Tuning an antibody against LIN-7 homolog B

The target is LIN-7 homolog B: GSSGSSGVVELPKTDEGLGFNIMGGKEQNSPIYISRVIPGGVADRHGGLKRGDQLLSVNGVSVEGEQHEKAVELLKAAQGSVKLVVRSGPSSG

The starting antibody Fv, with its heavy chain (HC) and light chain (LC) each numbered sequentially, is: VH: QVQLQESGPGLVKPSQTLSLTCSFSGFSRSSSYYYWGWIRQPSGKGLEWLAHINRRNNTDYNPSLKSRLTISKDTSKNQVSLKITSVTAADTAVYFCARLDSWFVSFDDWGQGTLVTVSS VL: DIQMTQSTSSLSASVGDRVTITCRASQDIEKYLSWYQQKPGKAVKLLIYYALSLPSGVPSRFSGSGSGTDYTLTISSLQQEDFATYFCLQHDELPATFGQGTKLEIK

Modelled complex:
Amino acid sequence: GSSGSSGVVELPKTDEGLGFNIMGGKEQNSPIYISRVIPGGVADRHGGLKRGDQLLSVNGVSVEGEQHEKAVELLKAAQGSVKLVVRSGPSSG
Amino acid sequence: QVQLQESGPGLVKPSQTLSLTCSFSGFSRSSSYYYWGWIRQPSGKGLEWLAHINRRNNTDYNPSLKSRLTISKDTSKNQVSLKITSVTAADTAVYFCARLDSWFVSFDDWGQGTLVTVSS
Amino acid sequence: DIQMTQSTSSLSASVGDRVTITCRASQDIEKYLSWYQQKPGKAVKLLIYYALSLPSGVPSRFSGSGSGTDYTLTISSLQQEDFATYFCLQHDELPATFGQGTKLEIK
Repeated sequence: GSSGSSGVVELPKTDEGLGFNIMGGKEQNSPIYISRVIPGGVADRHGGLKRGDQLLSVNGVSVEGEQHEKAVELLKAAQGSVKLVVRSGPSSG
Repeated sequence: QVQLQESGPGLVKPSQTLSLTCSFSGFSRSSSYYYWGWIRQPSGKGLEWLAHINRRNNTDYNPSLKSRLTISKDTSKNQVSLKITSVTAADTAVYFCARLDSWFVSFDDWGQGTLVTVSS
Repeated sequence: DIQMTQSTSSLSASVGDRVTITCRASQDIEKYLSWYQQKPGKAVKLLIYYALSLPSGVPSRFSGSGSGTDYTLTISSLQQEDFATYFCLQHDELPATFGQGTKLEIK
């Protein structure tokens, strides 16, 4: 649609974590989305990830239509780096 | 089997330092997304979060108690410890060790608690 | 600090009843709310995270709802083992703060 564009964000996965939260999921009748980018964390320092972005896939595995826990499992299992496909939320701020 | 186990002194006199230890298996398997911490509950009252720490020593303290609290860890012993200085009767409570999963932002594993009484 | 209020301290119900327990935050906590079950002498158990989500292993009769400042835990058909104290927790801002608890008692 006209309100969102897809993007790829690749983050290093280190002992400090990825620096963002996700919410939503099938059980909440909602897309999975970035609910918070932690100030000073990996995602914040890298850029490209915004609160409200819909998470579409993790390392090539789709999370569209999936439960929240599935998305977290994929994020926890990633090694070295994690490649996220996201779609900008409807809010342009 | 219970994964988190509190150990404490039972009885502490006013003005002394209260020391608590939480033991668990698998501390070495943890990642920075887990925090281990302390929550207390005075008899018949609500729960109060005190402090937590992760394996990288990122720590957070309840600001209302921060001047009296020290949280620390010993990874070789799979232990997290809390000290509360200058205790009064108001510090009498059941003390729980609990694990926060920062991806779910919730305490997903709790010990059974240990009672500490502050009395002369 | 964010204050969490559970306006009902005690609630009586019978096995098979539908029970709701409410929790109100002093400001919008953006669904950073979790629900817990406490029984004497037992470890506290997580029931609901992110206001609405049910962890694996928690019975499906438990559900959460709400957003903003108002949140609800529902037990759709009360079982004997559900008599316990229930409390909410916000973790939107530190310090993490709990509701005072609602004790669910057998009628």

All structures and binding changes here are computed predictions, not measurements.

LC Leu52, in CDR-L2, rests against the target's Gln28. Which direction does binding move with LC Leu52→Thr? Sharply downward, by prediction. The model cannot settle on a placement for this mutant, so there are no new contacts to inspect. Threonine is shorter and more polar than leucine, and may cover Gln28 poorly. The starting design remains the running best.

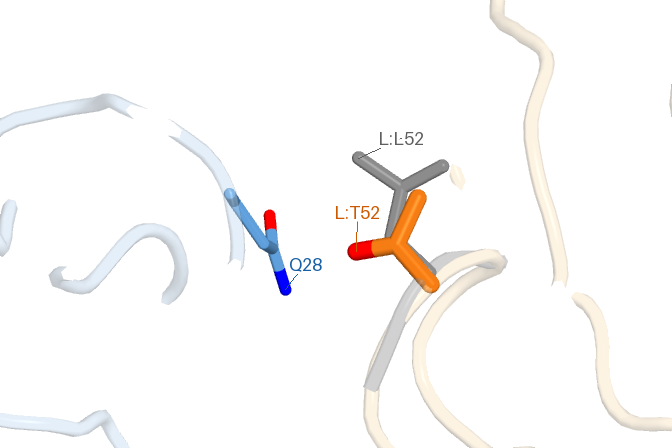
LC Leu52→Thr is overlaid on the earlier pose near Gln28, with the old side chain in gray, the new one in orange and target residues in blue. Dashes in these pictures mark polar contacts in a single prediction; some don't hold up in repeat predictions, and the text doesn't count them.

HC Tyr33, in CDR-H1, lies against the target's Lys76, and HC Asp101, in CDR-H3, forms a salt bridge with that same lysine. Assuming a mutant with HC Tyr33→Asp and Asp101→Met were built, would it beat the running best? Probably not; it is predicted to fall far short. No reliable pose emerges. Methionine cannot form a salt bridge, but this mutant alone cannot tell us which mutation is responsible. Neither is kept.

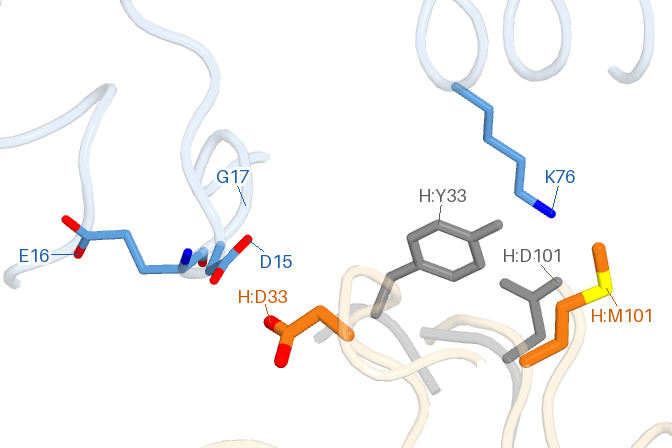
HC Tyr33→Asp and Asp101→Met are overlaid on the earlier pose, with the target's Asp15, Glu16 and Lys76.

How would you describe the impact of HC Tyr33→Asp alone, again replacing the ring that lies on Lys76? Positive, the prediction says. Asp33 only grazes the target's Lys13 and Lys76, while HC Tyr34 gains a hydrogen bond to Lys76 and HC Ser32 loses one to the backbone of Asp15. A negative charge plausibly suits a spot near two lysines. This mutant becomes the running best, and it points to Asp101→Met as the problem in the previous pair.

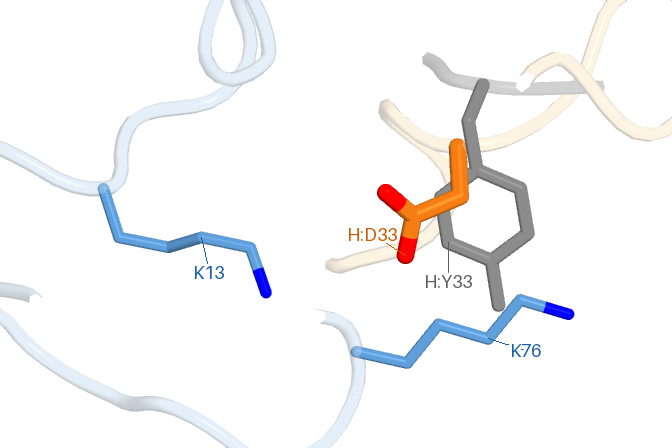
HC Tyr33→Asp is shown with the target's Lys13 and Lys76.

Next door, HC Ser32 touches Asp15 in a target loop. Which way does binding move with HC Ser32→Arg? Steeply downward in the model, which finds no dependable pose. Arginine might seem a natural partner for aspartate, but it may be too long for this spot, and it brings positive charge toward the target's lysines. Ser32 stays.

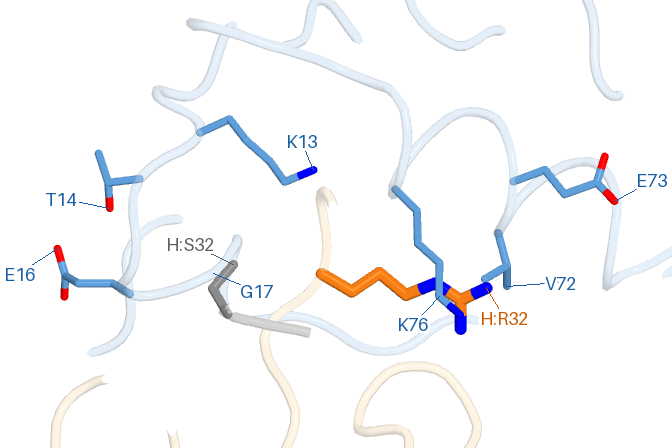
HC Ser32→Arg is overlaid on the earlier pose, with target residues including Lys13, Glu16 and Lys76.

LC Tyr50, in CDR-L2, sits against the target's Met23 and His68. It also hydrogen-bonds to the backbone of Ile22 and shares a backbone hydrogen bond with Gln28. Would an LC Tyr50→Arg mutant beat the running best? Probably not; its predicted binding is far weaker, and its placement is uncertain. A flexible, charged side chain is likely a poor substitute for a ring on this partly nonpolar surface. The mutation is dropped.

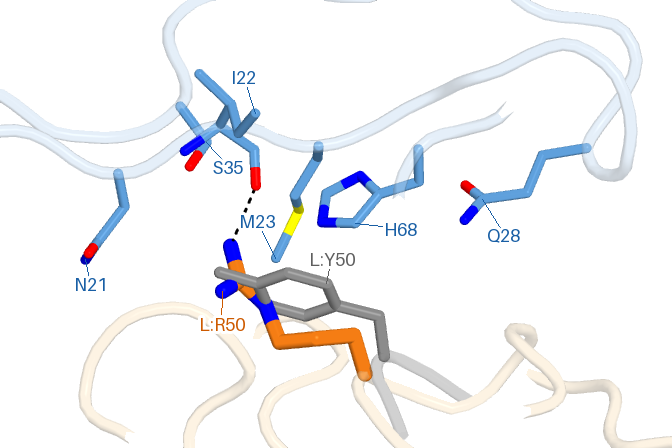
LC Tyr50→Arg is shown with target residues including Ile22, Met23, Gln28 and His68.

HC Arg56, in CDR-H2, touches the target's Asp15 and Glu16, and HC Asp101 pairs with Lys76. HC Trp103, in CDR-H3, nestles among Leu18, Phe20, Val72, Leu75 and Lys76. What is the combined impact of HC Arg56→Gln, Asp101→Ser and Trp103→Tyr? Strongly negative, most likely. The model offers no trustworthy pose. Two charges that complement the target disappear and a large ring shrinks, so any of the three could contribute. All are discarded.

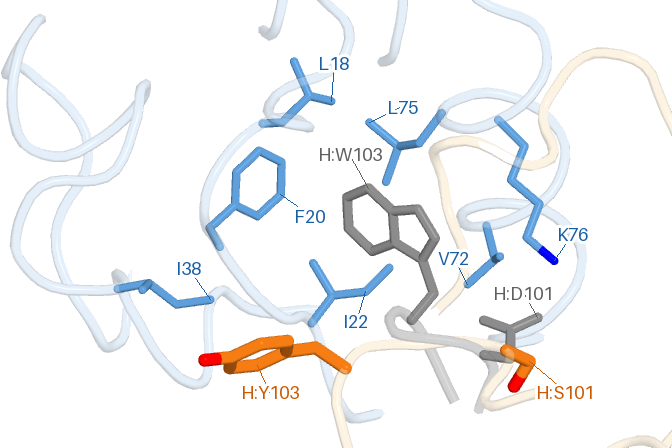
HC Trp103→Tyr and Asp101→Ser are overlaid on the earlier pose, with target residues including Leu18, Phe20, Val72, Leu75 and Lys76.

While HC Arg56 lies on the acidic loop, LC Lys31 in CDR-L1 just brushes the target's Met23 and Gln28, and LC Ser56 in CDR-L2 hydrogen-bonds to Glu69. Where does binding go with HC Arg56→His, LC Lys31→Asn and LC Ser56→His together? Far downward, as modelled, with no settled pose. Losing the positive charge beside Asp15 and Glu16 is one possible cause, but the three effects cannot be separated. The running best is unchanged.

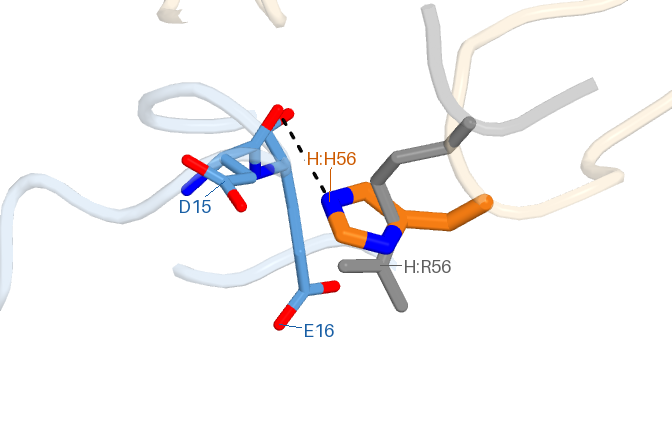
HC Arg56→His is shown with the target's Asp15 and Glu16.

HC Trp103 spans Leu18 and Phe20 on one side and the target helix bearing Val72, Leu75 and Lys76 on the other. Would a mutant with only HC Trp103→Ile beat the running best? Probably not; it is expected to trail by a wide margin. The model cannot place it with confidence. Isoleucine is hydrophobic too, which suggests that this pocket also needs the size and flat shape of tryptophan. Trp103 is retained.

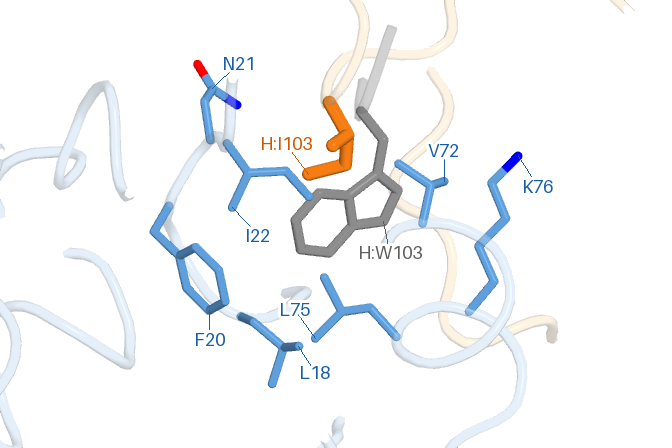
HC Trp103→Ile is overlaid on the earlier pose, with target residues including Leu18, Phe20, Val72 and Leu75.

HC Ser32 contacts the target's Asp15, and LC Lys31 skims Met23 and Gln28. How would you describe the impact of HC Ser32→Val with LC Lys31→Leu? Positive, according to the model. Val32 still touches Asp15, and Leu31 now packs against Met23. LC Glu30 gains a salt bridge to Arg36 and LC Tyr32 settles against Asn21, although the hydrogen bonds from LC Tyr50 to Ile22 and LC Ser53 to Glu27 are lost. Leucine is a sensible match for methionine, but the gain belongs to the pair. Both enter the running best.

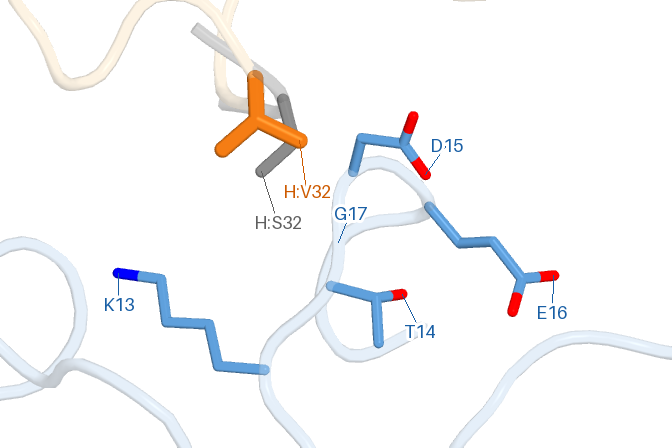
HC Ser32→Val is shown beside the target loop from Lys13 to Gly17.

LC Tyr49, a framework residue, both leans on and hydrogen-bonds to the target's His68. Which direction does binding move with LC Tyr49→Asn? Downward, the model predicts. Asn49 makes no lasting contact with the target, and LC Ser53 loses its hydrogen bond to Gln28. Asparagine can form hydrogen bonds, but it is probably too short to reach His68. Tyr49 stays.

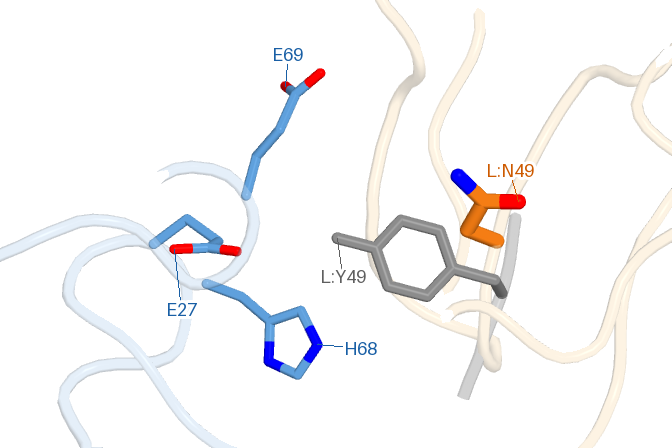
LC Tyr49→Asn is shown with the target's Glu27, His68 and Glu69.

LC Tyr32, in CDR-L1, hydrogen-bonds to the target's Asn21 and Ser35 and lies across Asn21, Met23 and Arg36. LC Tyr50 covers Met23 and His68. If LC Tyr32→Leu and Tyr50→Ile were built together, would the mutant beat the running best? Probably not; the prediction puts it far behind. Ile50 keeps both neighbors, but Leu32 holds only Met23. The salt bridge from LC Glu30 to Arg36 and the hydrogen bond from LC Tyr49 to His68 also vanish. The target's strands seem to favor a ring with a polar tip, though neither mutation is tested alone. Both are rejected.

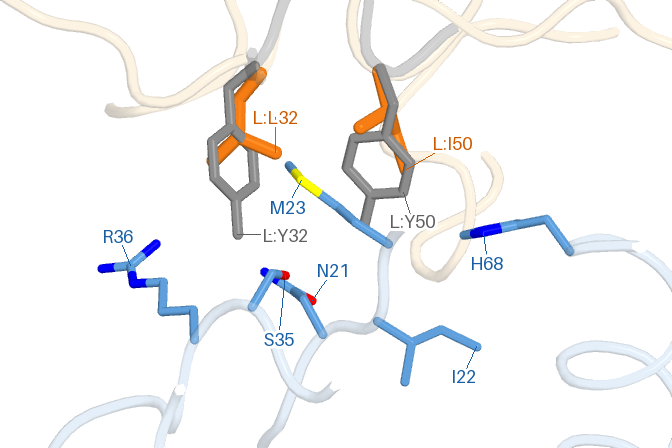
LC Tyr32→Leu and Tyr50→Ile are shown with target residues including Asn21, Met23, Ser35, Arg36 and His68.

LC Leu31 rests on the target's Met23. What impact does LC Leu31→Val have on binding? A negative one, most likely. Val31 still touches Met23, so the contacts do not explain the predicted drop. Leucine's extra reach may simply give a snugger fit, and it is kept.

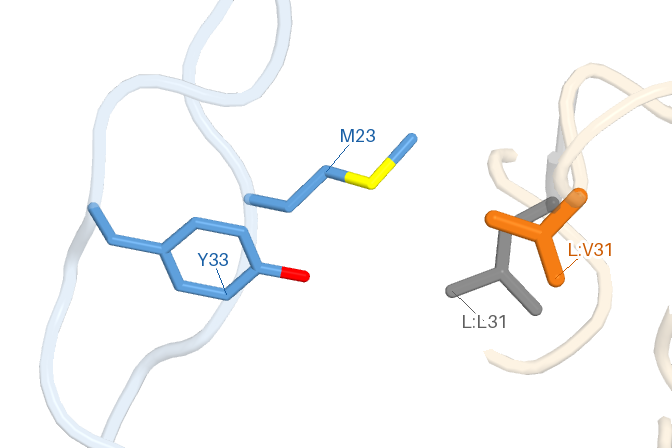
LC Leu31→Val is shown with the target's Met23 and Tyr33.

HC Val32 touches the target's Asp15, and HC Asp33 now lies against Lys76. HC Arg56 contacts Asp15 and Glu16, forming a salt bridge with the former. Which way does binding move with HC Val32→Ser, Asp33→Phe and Arg56→Tyr? Far downward, by prediction, and no convincing pose is found. Two well-matched charges give way to bulky rings, which may explain the loss, but the blame cannot be divided. None is carried forward.

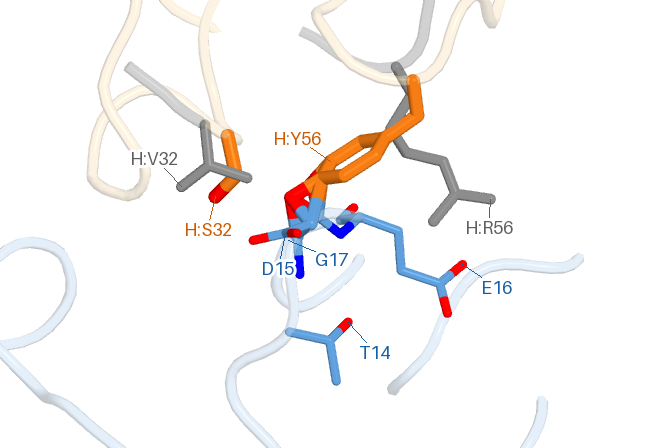
HC Val32→Ser and Arg56→Tyr are shown beside the target loop from Thr14 to Gly17.

LC Ser56 is tied to the target's Glu69 by side-chain and backbone hydrogen bonds. Would an LC Ser56→Arg mutant beat the running best? Probably not; the two are predicted to be about even. Arg56 keeps the backbone bond and forms a salt bridge with Glu69. That bridge may be worth no more than serine's hydrogen bond once the cost of ordering a long side chain is paid. Ser56 remains.

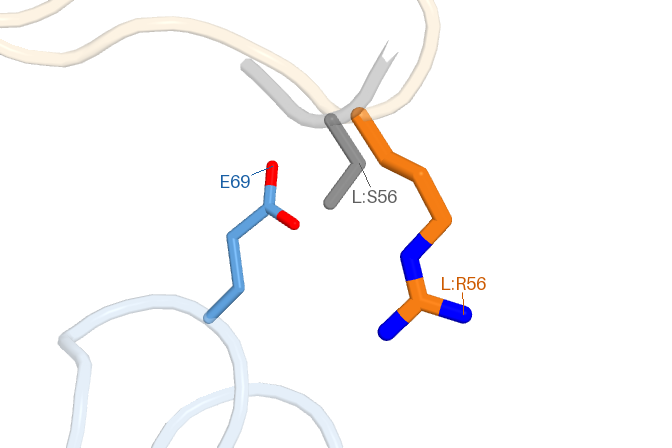
LC Ser56→Arg is shown with the target's Glu69.

Starting from the same serine and its bonds to Glu69, how would you describe the impact of LC Ser56→Glu? Strongly negative, in the model's estimate. The mutant has no well-defined pose. Repulsion between two glutamates is the likely reason, which fits the acceptance of both neutral serine and positive arginine here. The mutation is set aside.

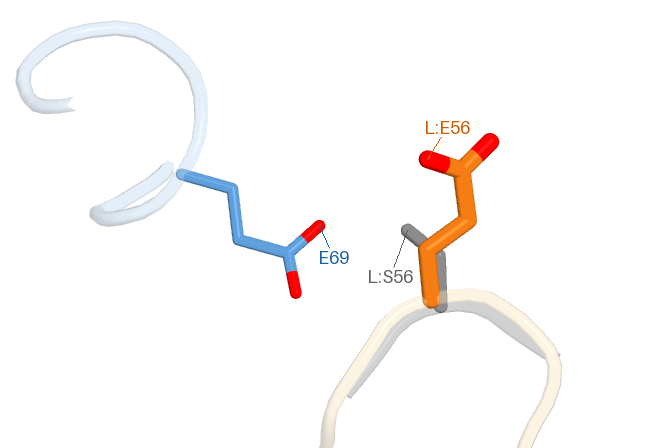
LC Ser56→Glu is overlaid on the earlier pose beside the target's Glu69.

LC Ser53, in CDR-L2, hydrogen-bonds to the target's Gln28. Which direction does binding move with LC Ser53→Thr? Upward, as computed. Thr53 keeps that bond and also presses against Glu27. Elsewhere, HC Arg55 gains a salt bridge to Asp15, HC Arg56 switches its bridge from Asp15 to Glu16, and LC Tyr32 gains a hydrogen bond to Arg36. Threonine probably helps by adding a methyl group without giving up the hydroxyl. This mutant becomes the running best.

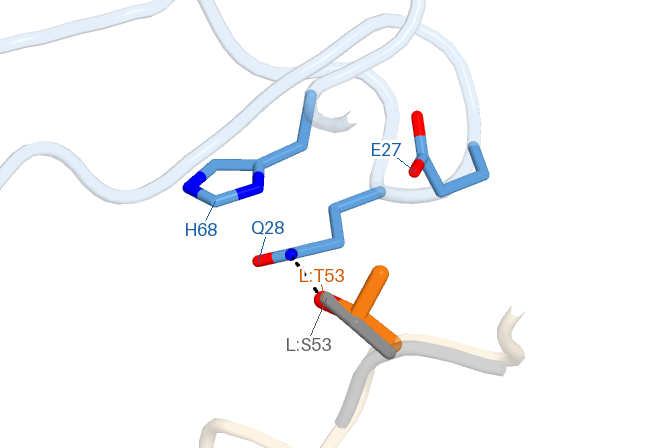
LC Ser53→Thr is shown with the target's Glu27, Gln28 and His68.

LC Leu52 still lies on the target's Gln28. Would LC Leu52→Thr, made in this newer background, beat the running best? Probably not; it is predicted to fall short, though less drastically than before. This time there is a pose, in which Thr52 hardly reaches Gln28. That supports the idea that leucine's length matters, and Leu52 stays.

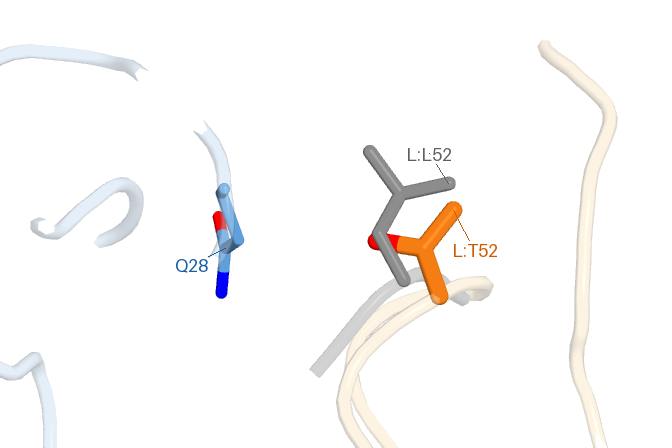
LC Leu52→Thr is shown with the target's Gln28.

HC Arg55, in CDR-H2, touches the target's Asp15 and forms a salt bridge with it. In CDR-H3, HC Ser102 grazes Asn21, and HC Ser106 has no regular target contact. What is the impact of HC Arg55→Gln, Ser102→Leu and Ser106→Ala? Positive, the model suggests. Gln55 only brushes Asp15, and HC Arg56 regains its salt bridge to that residue. Leu102 still just grazes Asn21, Ala106 stays clear of the target, and HC Phe104 loses contact with His68. These contacts do not explain the gain, and no single mutation can take the credit. All three are kept.

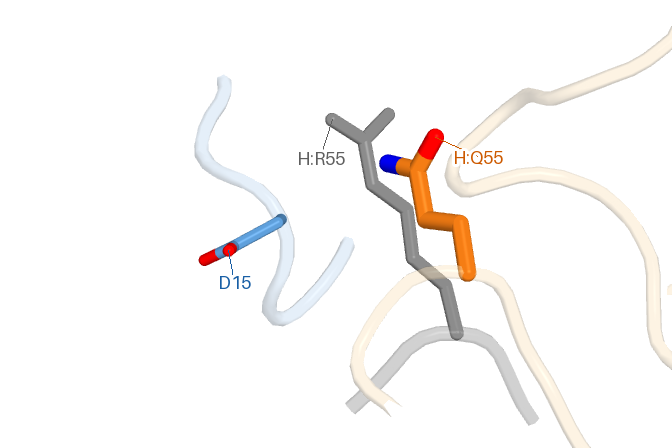
HC Arg55→Gln is shown with the target's Asp15.

That mutant is the best design overall, and it is predicted to bind far better than the start, with a confidently modelled interface. It carries HC Ser32→Val, Tyr33→Asp, Arg55→Gln, Ser102→Leu and Ser106→Ala, along with LC Lys31→Leu and Ser53→Thr.

Its sequence is: VH: QVQLQESGPGLVKPSQTLSLTCSFSGFSRSSVDYYWGWIRQPSGKGLEWLAHINQRNNTDYNPSLKSRLTISKDTSKNQVSLKITSVTAADTAVYFCARLDLWFVAFDDWGQGTLVTVSS VL: DIQMTQSTSSLSASVGDRVTITCRASQDIELYLSWYQQKPGKAVKLLIYYALTLPSGVPSRFSGSGSGTDYTLTISSLQQEDFATYFCLQHDELPATFGQGTKLEIK

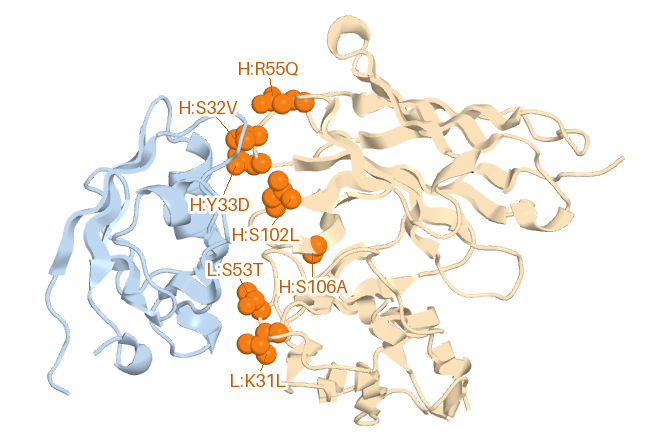
The whole final complex is shown with the target in pale blue, the binder in pale orange and the side chains that differ from the start as orange spheres.

So what does this target want from a binder? The predictions favor a large aromatic side chain, HC Trp103, in the pocket formed by Leu18, Phe20, Val72, Leu75 and Lys76, with HC Phe104 alongside on Glu69 and Val72. They also favor matching charges. In the final model, HC Asp33 pairs with Lys13, HC Asp101 with Lys76, HC Arg56 with Asp15, and LC Glu30 and Asp92 with Arg36.

On the light chain, the predictions favor tyrosines at 32, 49 and 50 to cover Asn21, Met23, Arg36 and His68, and leucines at 31 and 52 to reach Met23 and Gln28. Threonine suits LC 53 beside Glu27 and Gln28, and either serine or arginine suits LC 56 beside Glu69. They argue against shortening the tryptophan, the leucines or LC Tyr49, removing the acid at HC 101, placing arginine at HC 32 or LC 50, and facing Glu69 with another negative charge.